# Tuning a minibinder against a phage head-tail joining protein

The target is a phage head-tail joining family protein: MQKTAIRNFRHQIKFLENITLEPMEEDRWIEKLTVYAEIIPLCDNKFLALENISFGHVITEGYFLFKIRFIKNITTKMRIIFKEREFEIKRVINVEEKGKFLNIIALEYVS

The starting design is a 93-residue minibinder: MEEVFREVVLNPDFQRILREFGMEDELRELERMLTGPPKDEPYRSLLILVREAESPDEVKEAVINFILEAFADKYRFESEEMEEELRRVLLGQ

This is the structural model for those sequences.
Amino acid sequence: MQKTAIRNFRHQIKFLENITLEPMEEDRWIEKLTVYAEIIPLCDNKFLALENISFGHVITEGYFLFKIRFIKNITTKMRIIFKEREFEIKRVINVEEKGKFLNIIALEYVS
Amino acid sequence: MEEVFREVVLNPDFQRILREFGMEDELRELERMLTGPPKDEPYRSLLILVREAESPDEVKEAVINFILEAFADKYRFESEEMEEELRRVLLGQ
């Protein structure tokens, strides 16, 4: 992966927060925050890097890496929206000791 | 932490740096935030981060990052000089 740089954060994404009050209700989501991000699809590069295509039905289809500046309180209970595409956050990784950037691994919901 | 945000926006050195680096439009929008909540991104989300901040330094970092991202978007270039000046003036670094 290339070194993270702010000039590569060209896409606006939104974080959704779950505010469901009742356990029996459908989930309720609000748009909490909009940030700039770099968006990297993982499936093609990961697939090639594994080199074993016959056993490489690696479940990376639909996985994306979102790189953003560090923001506290980003959690796997949130969702990402990008251009009407919705993603489930799987991991939030604080990159490097100084906490300048987050790497977010997310799975796109198939409609 | 909105009062810290006001102090940052009204800081004469902060304003000078923004004008020096061609960020006058962004400064004007930040000044408008002092009189009412913004409706448009990325200013709306900046206010959310300011309100959620738990220390003055968190507010200052949020503003610095906001300006650096806006500059990079506007000019397709990262300015280490602008970042250094902003950090010196606001964070004493």
């Amino acid at each position: 992966m290339q070194k993270t740089a702010i000039r590569n954060f060209r896409h606006q994404i939104k974080f959704l927060e779950n505010i469901t009050l009742e356990p029996m209700e459908e989930d309720r989501w609000i748009e909490k925050l909009t940030v700039y991000a770099e968006i990297i699809p993982l499936c093609d590069n990961k697939f090639l890097a594994l080199e074993n295509i016959s056993f490489g039905h690696v479940i990376t289809e639909g996985y994306f890496l979102f790189k953003i500046r560090f923001i506290k309180n980003i959690t796997t209970k949130m969702r990402i929206i990008f251009k009407e595409r919705e993603f489930e956050i799987k991991r939030v990784i604080n990159v490097e000791e100084k906490g300048k950037f987050l790497n977010i691994i997310a799975l796109e919901y198939v409609s | 932490m909105e009062e810290v945000f006001r102090e940052v926006v009204l800081n004469p050195d902060f304003q000078r740096i923004l004008r020096e680096f061609g960020m006058e439009d962004e400064l004007r929008e930040l000044e408008r935030m002092l009189t009412g909540p913004p409706k448009d991104e990325p200013y709306r989300s900046l206010l959310i981060l300011v309100r959620e901040a738990e220390s003055p330094d968190e507010v200052k970092e949020a503003v610095i990052n906001f300006i650096l991202e806006a500059f990079a978007d506007k000019y397709r270039f990262e300015s280490e000089e602008m970042e250094e000046e902003l950090r010196r003036v606001l964070l004493g670094q």

The site combines strands carrying target K32, L33, T34, Y36 and R69 with loops carrying R7, R10 and K72, so it is rich in positive charge. Binder helix 4 lies against target L33 and T34, helix 5 reaches target R69 and R10, and the loop after it meets the target's N-terminal stretch.

All structures and binding changes here are computed, not measured. Each step mutates the baseline, meaning the best design so far.

## 1. D73E

The model predicts much weaker binding for D73E. Binder D73, in helix 5, makes a salt bridge and a backbone hydrogen bond with target R10. Glutamate keeps the charge and adds one methylene, yet the variant cannot be placed reliably on the target. Negative charge alone is apparently not enough here.

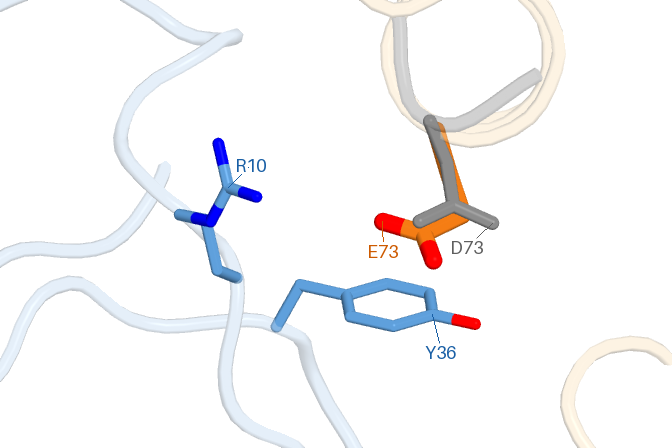
D73E beside target R10 and Y36, with the old side chain gray, the new one orange and target residues blue. Only one of the repeated predictions is pictured each time, with dashes for its possible hydrogen bonds; a bond that most other predictions lack is treated as absent in the text.

## 2. L49Q

With L49Q, the target should be held far more weakly. Binder L49, in helix 4, rests against target L33, and the mutant has no dependable docked structure. Putting a polar amide into a leucine-to-leucine contact probably costs hydrophobic packing.

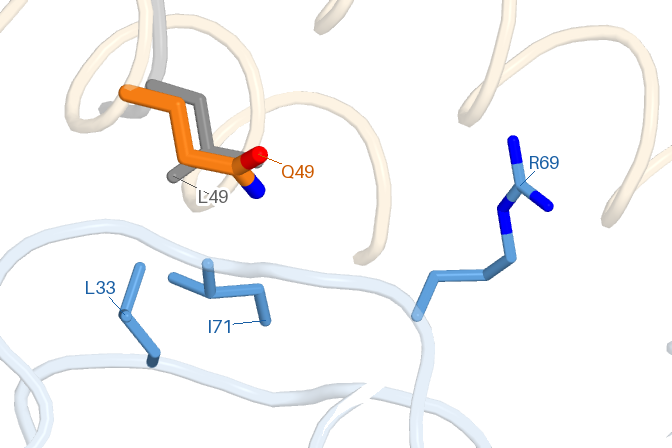
L49Q with target L33, R69 and I71.

## 3. R76G

My read on R76G is a predicted loss in affinity. Binder R76, in the loop after helix 5, lies against target R10 despite their shared charge. Glycine removes the repulsion, but also removes the packing and loosens the backbone, which may matter more. The variant's placement is too uncertain to tell.

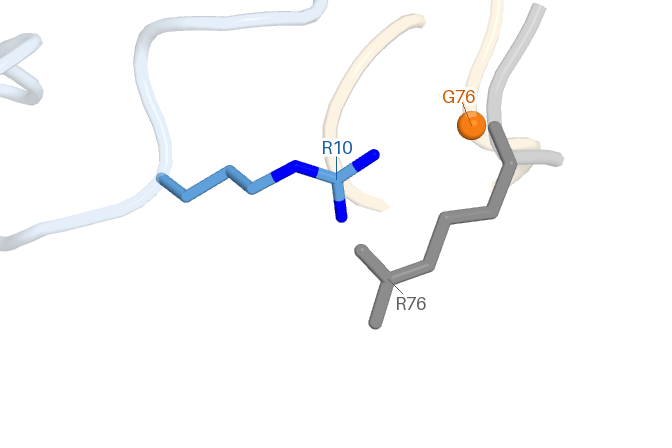
R76G next to target R10.

## 4. E69W/R76Q

The E69W/R76Q variant shows reduced binding in the model. Binder E69, in helix 5, forms a salt bridge with target R69, which bulky tryptophan cannot make. Glutamine meanwhile replaces the arginine touching target R10. No clear binding mode emerges, and the blame cannot be divided between the mutations.

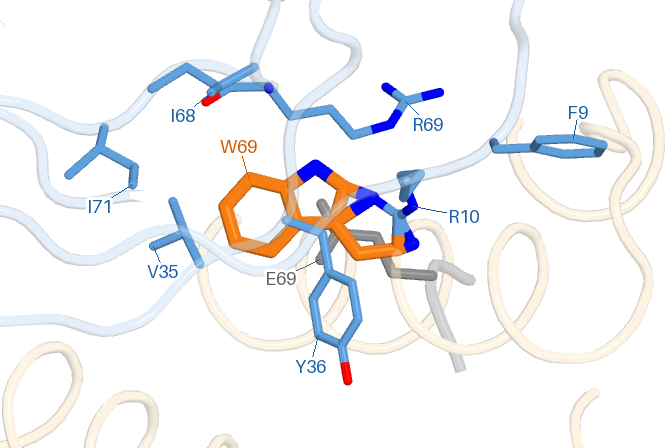
E69W among target F9, R10, Y36, R69 and I71.

## 5. R44F/E69R

The computed interface for R44F/E69R is worse than the baseline's. Binder R44, in helix 4, only grazes target E31, K32 and L33. At binder position 69, arginine would turn an attraction to target R69 into a repulsion. That is a plausible cause, but two residues change and the new contacts are uncertain.

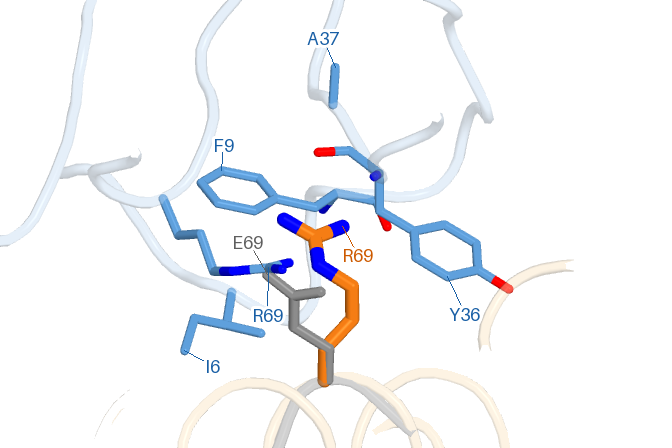
E69R laid onto the baseline's pose, near target F9, Y36 and R69.

## 6. R44H/A72S

The R44H/A72S mutant is expected to bind far less avidly than the baseline. Binder R44 is peripheral, while binder A72, in helix 5, hydrogen-bonds to target R10 through its backbone. Serine could keep that bond in principle, though it is more polar and less helix-friendly. With no trustworthy complex, the contacts leave this large drop unexplained.

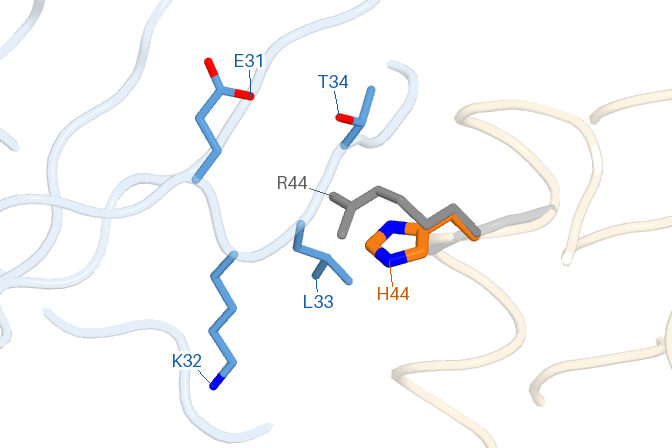
R44H overlaid on the baseline's pose, beside target E31, K32, L33 and T34.

## 7. R44Q/D73F

For R44Q/D73F, the model reports greatly improved binding, and this variant becomes the baseline. Binder Q44 has no lasting contact with the target. Binder F73 gives up the salt bridge to target R10 but keeps the backbone hydrogen bond, and now nestles against target R10 and Y36. Elsewhere, binder E58 gains packing against target K72.

An aromatic ring suits the flat faces of arginine and tyrosine, which could explain the gain, although neither mutation is tested alone.

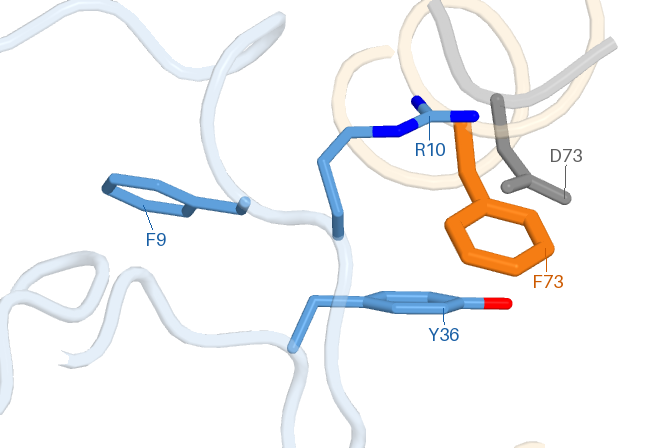
D73F with target F9, R10 and Y36.

## 8. E58S/E69L

Adopting E58S/E69L is predicted to loosen the hold on the target considerably. Binder E58, in helix 5, lies along target K72 and forms a salt bridge that short, neutral serine cannot supply. Binder E69 now rests on target Y36 and R69, where branched leucine may fit poorly. The variant does not dock convincingly, and either mutation could be responsible.

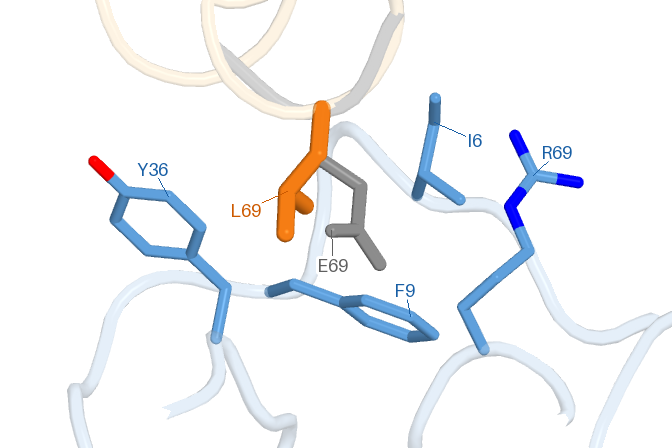
E69L superimposed on the baseline's pose, with target I6, F9, Y36 and R69.

## 9. A72M/R76D

I read A72M/R76D as a large loss in predicted affinity. Binder A72 touches target I6 and R7 and hydrogen-bonds to R10, whereas M72 contacts target R69 and F101. Binder position 76 trades packing against target R10 for a backbone hydrogen bond to target N8.

The whole binder shifts. Helix 5 gains contacts around target R69 and F70, but binder E52 and F73 lose their backbone hydrogen bonds to target K72 and R10, respectively. Methionine may be too large for the old arrangement, though D76 could also contribute.

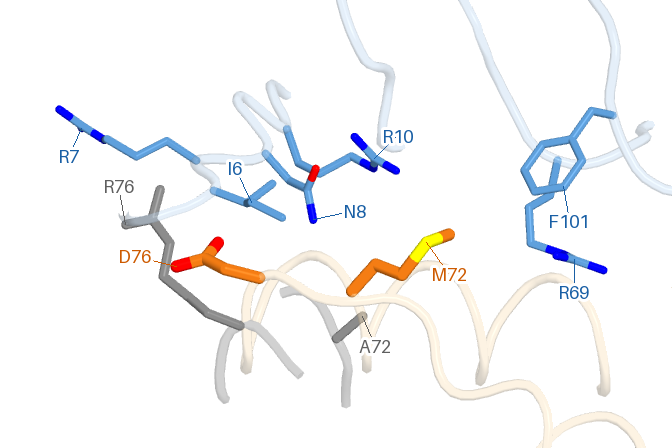
A72M/R76D with target I6, R7, N8, R10, R69 and F101.

## 10. F73L

The F73L variant shows sharply reduced computed binding. Binder L73 still reaches target Y36 but loses both its packing and its hydrogen bond with target R10. Binder S45, N65 and A72 also lose contacts, and new polar links from binder E41 and E83 do not compensate. This single mutation suggests that the ring's size and flatness matter beyond simple hydrophobicity.

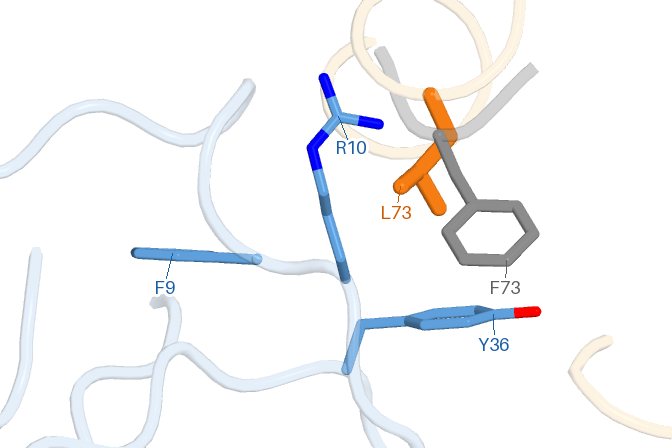
F73L beside target F9, R10 and Y36.

## 11. E41Q

E41Q gives a modelled interface that is worse than the baseline's. Binder E41, in helix 4, leans on target T34. Glutamine keeps that contact and adds a hydrogen bond to it, so the contacts do not explain the loss.

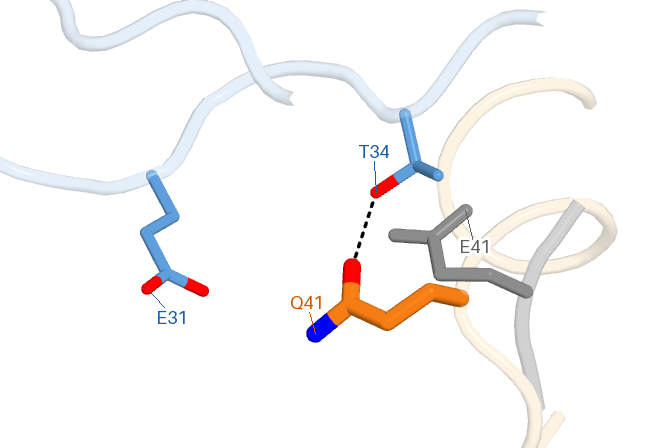
E41Q near target E31 and T34.

## 12. R76G/E78S

The R76G/E78S mutant is expected to bind much less tightly than the baseline. Binder E78 lies across target A5, I6 and R7, hydrogen-bonds to the backbone of the latter two and pairs with R7's charge. Serine is probably too short for that role, though the variant's position is unresolved. R76G, which removes packing against target R10, is already unfavorable in step 3, so both mutations may contribute.

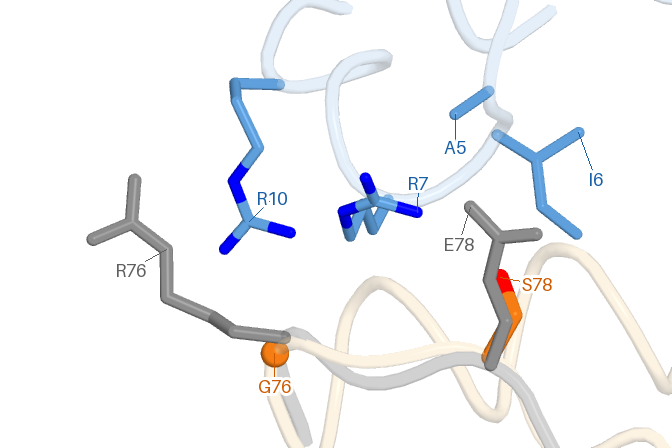
R76G/E78S laid onto the baseline's pose, with target A5, I6, R7 and R10.

## 13. E41P

The model finds binding essentially unaltered by E41P, so the baseline keeps E41. Binder P41 touches target T34 just as glutamate does. Since proline is neutral too, lost charge alone is unlikely to explain the glutamine result.

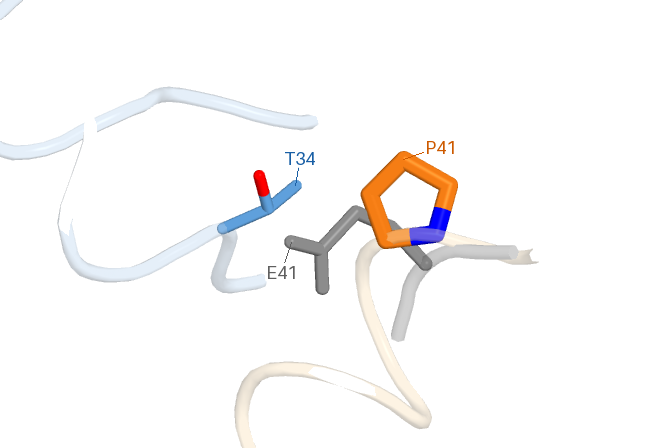
E41P next to target T34.

## 14. N65W

With N65W, the predicted hold on the target is far weaker. Binder N65, in helix 5, sits against target R69, and the mutant finds no reliable orientation. The large indole may simply lack room there.

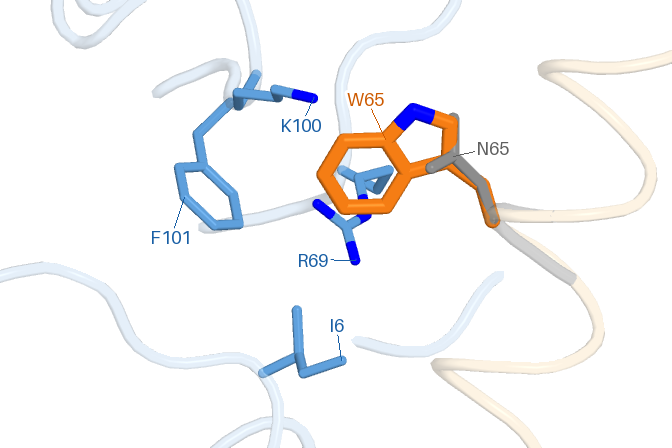
N65W overlaid on the baseline's pose, among target I6, R69, K100 and F101.

## 15. E69A

My read on E69A is a predicted gain in affinity, and it joins the baseline. Binder A69 keeps glutamate's contacts with target Y36 and R69 and adds target F9. Binder E41 gains a salt bridge to target K14, while binder P42 and L49 pick up target T34 and I71, respectively. In exchange, binder E52 and A72 lose backbone hydrogen bonds, and A72 leaves target I6.

Binder E69 no longer has its salt bridge after step 7, so trimming it probably costs little and may let the helix settle closer.

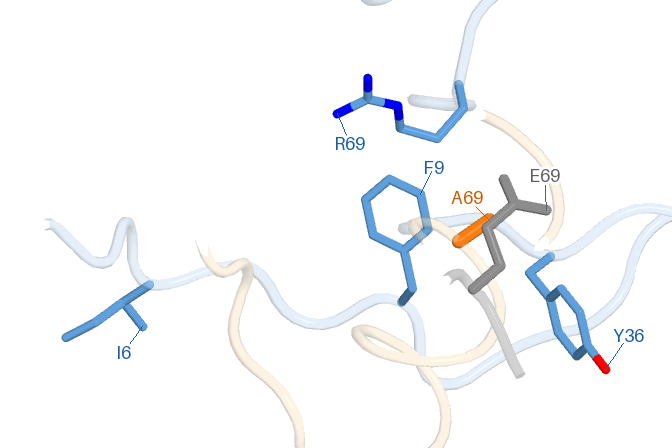
E69A with target I6, F9, Y36 and R69.

## 16. N65Y/E80D

The N65Y/E80D variant shows greatly reduced binding in the model. Binder N65 now both touches and hydrogen-bonds to target R69. Binder E80, in helix 6, lies against target K3, their backbones hydrogen-bonded. The variant yields no credible complex. Tyrosine may crowd position 65 as tryptophan seems to, but shortening E80 could also hurt.

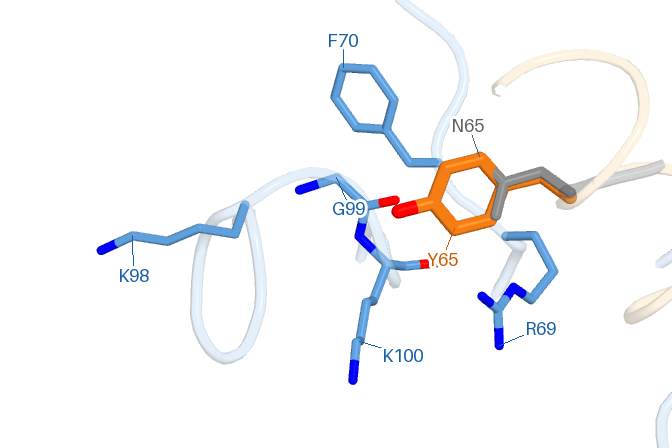
N65Y superimposed on the baseline's pose, near target R69, F70 and K100.

## The final design

The best design overall carries R44Q/E69A/D73F and is predicted to bind far better than the start, with a confidently modelled interface.

Its sequence is: MEEVFREVVLNPDFQRILREFGMEDELRELERMLTGPPKDEPYQSLLILVREAESPDEVKEAVINFILAAFAFKYRFESEEMEEELRRVLLGQ

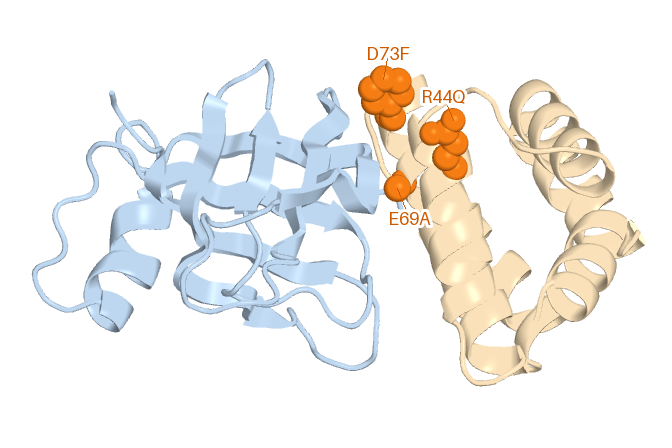
The final complex, with the target pale blue, the binder pale orange and the side chains changed by R44Q/E69A/D73F as orange spheres.

## What this target wants

Despite the site's positive charge, the predictions favor close nonpolar packing at its center. On the binder, that means an aromatic ring at 73 against target R10 and Y36, a small residue at 69 against target F9, Y36 and R69, and a hydrophobic one at 49 against target L33 and I71.

Around that center, they favor keeping the binder's compact N65 and its R76. Binder A72, E58 (paired with target K72), and E78 and E80 (along the target's N-terminus) also look worth keeping, though that evidence comes from double mutants. Binder position 41 accepts glutamate or proline but fares worse with glutamine.

The predictions argue against glutamate or leucine at binder position 73, a polar amide at 49, glycine at 76, large aromatics at 65 and, more tentatively, added bulk at 69 or 72.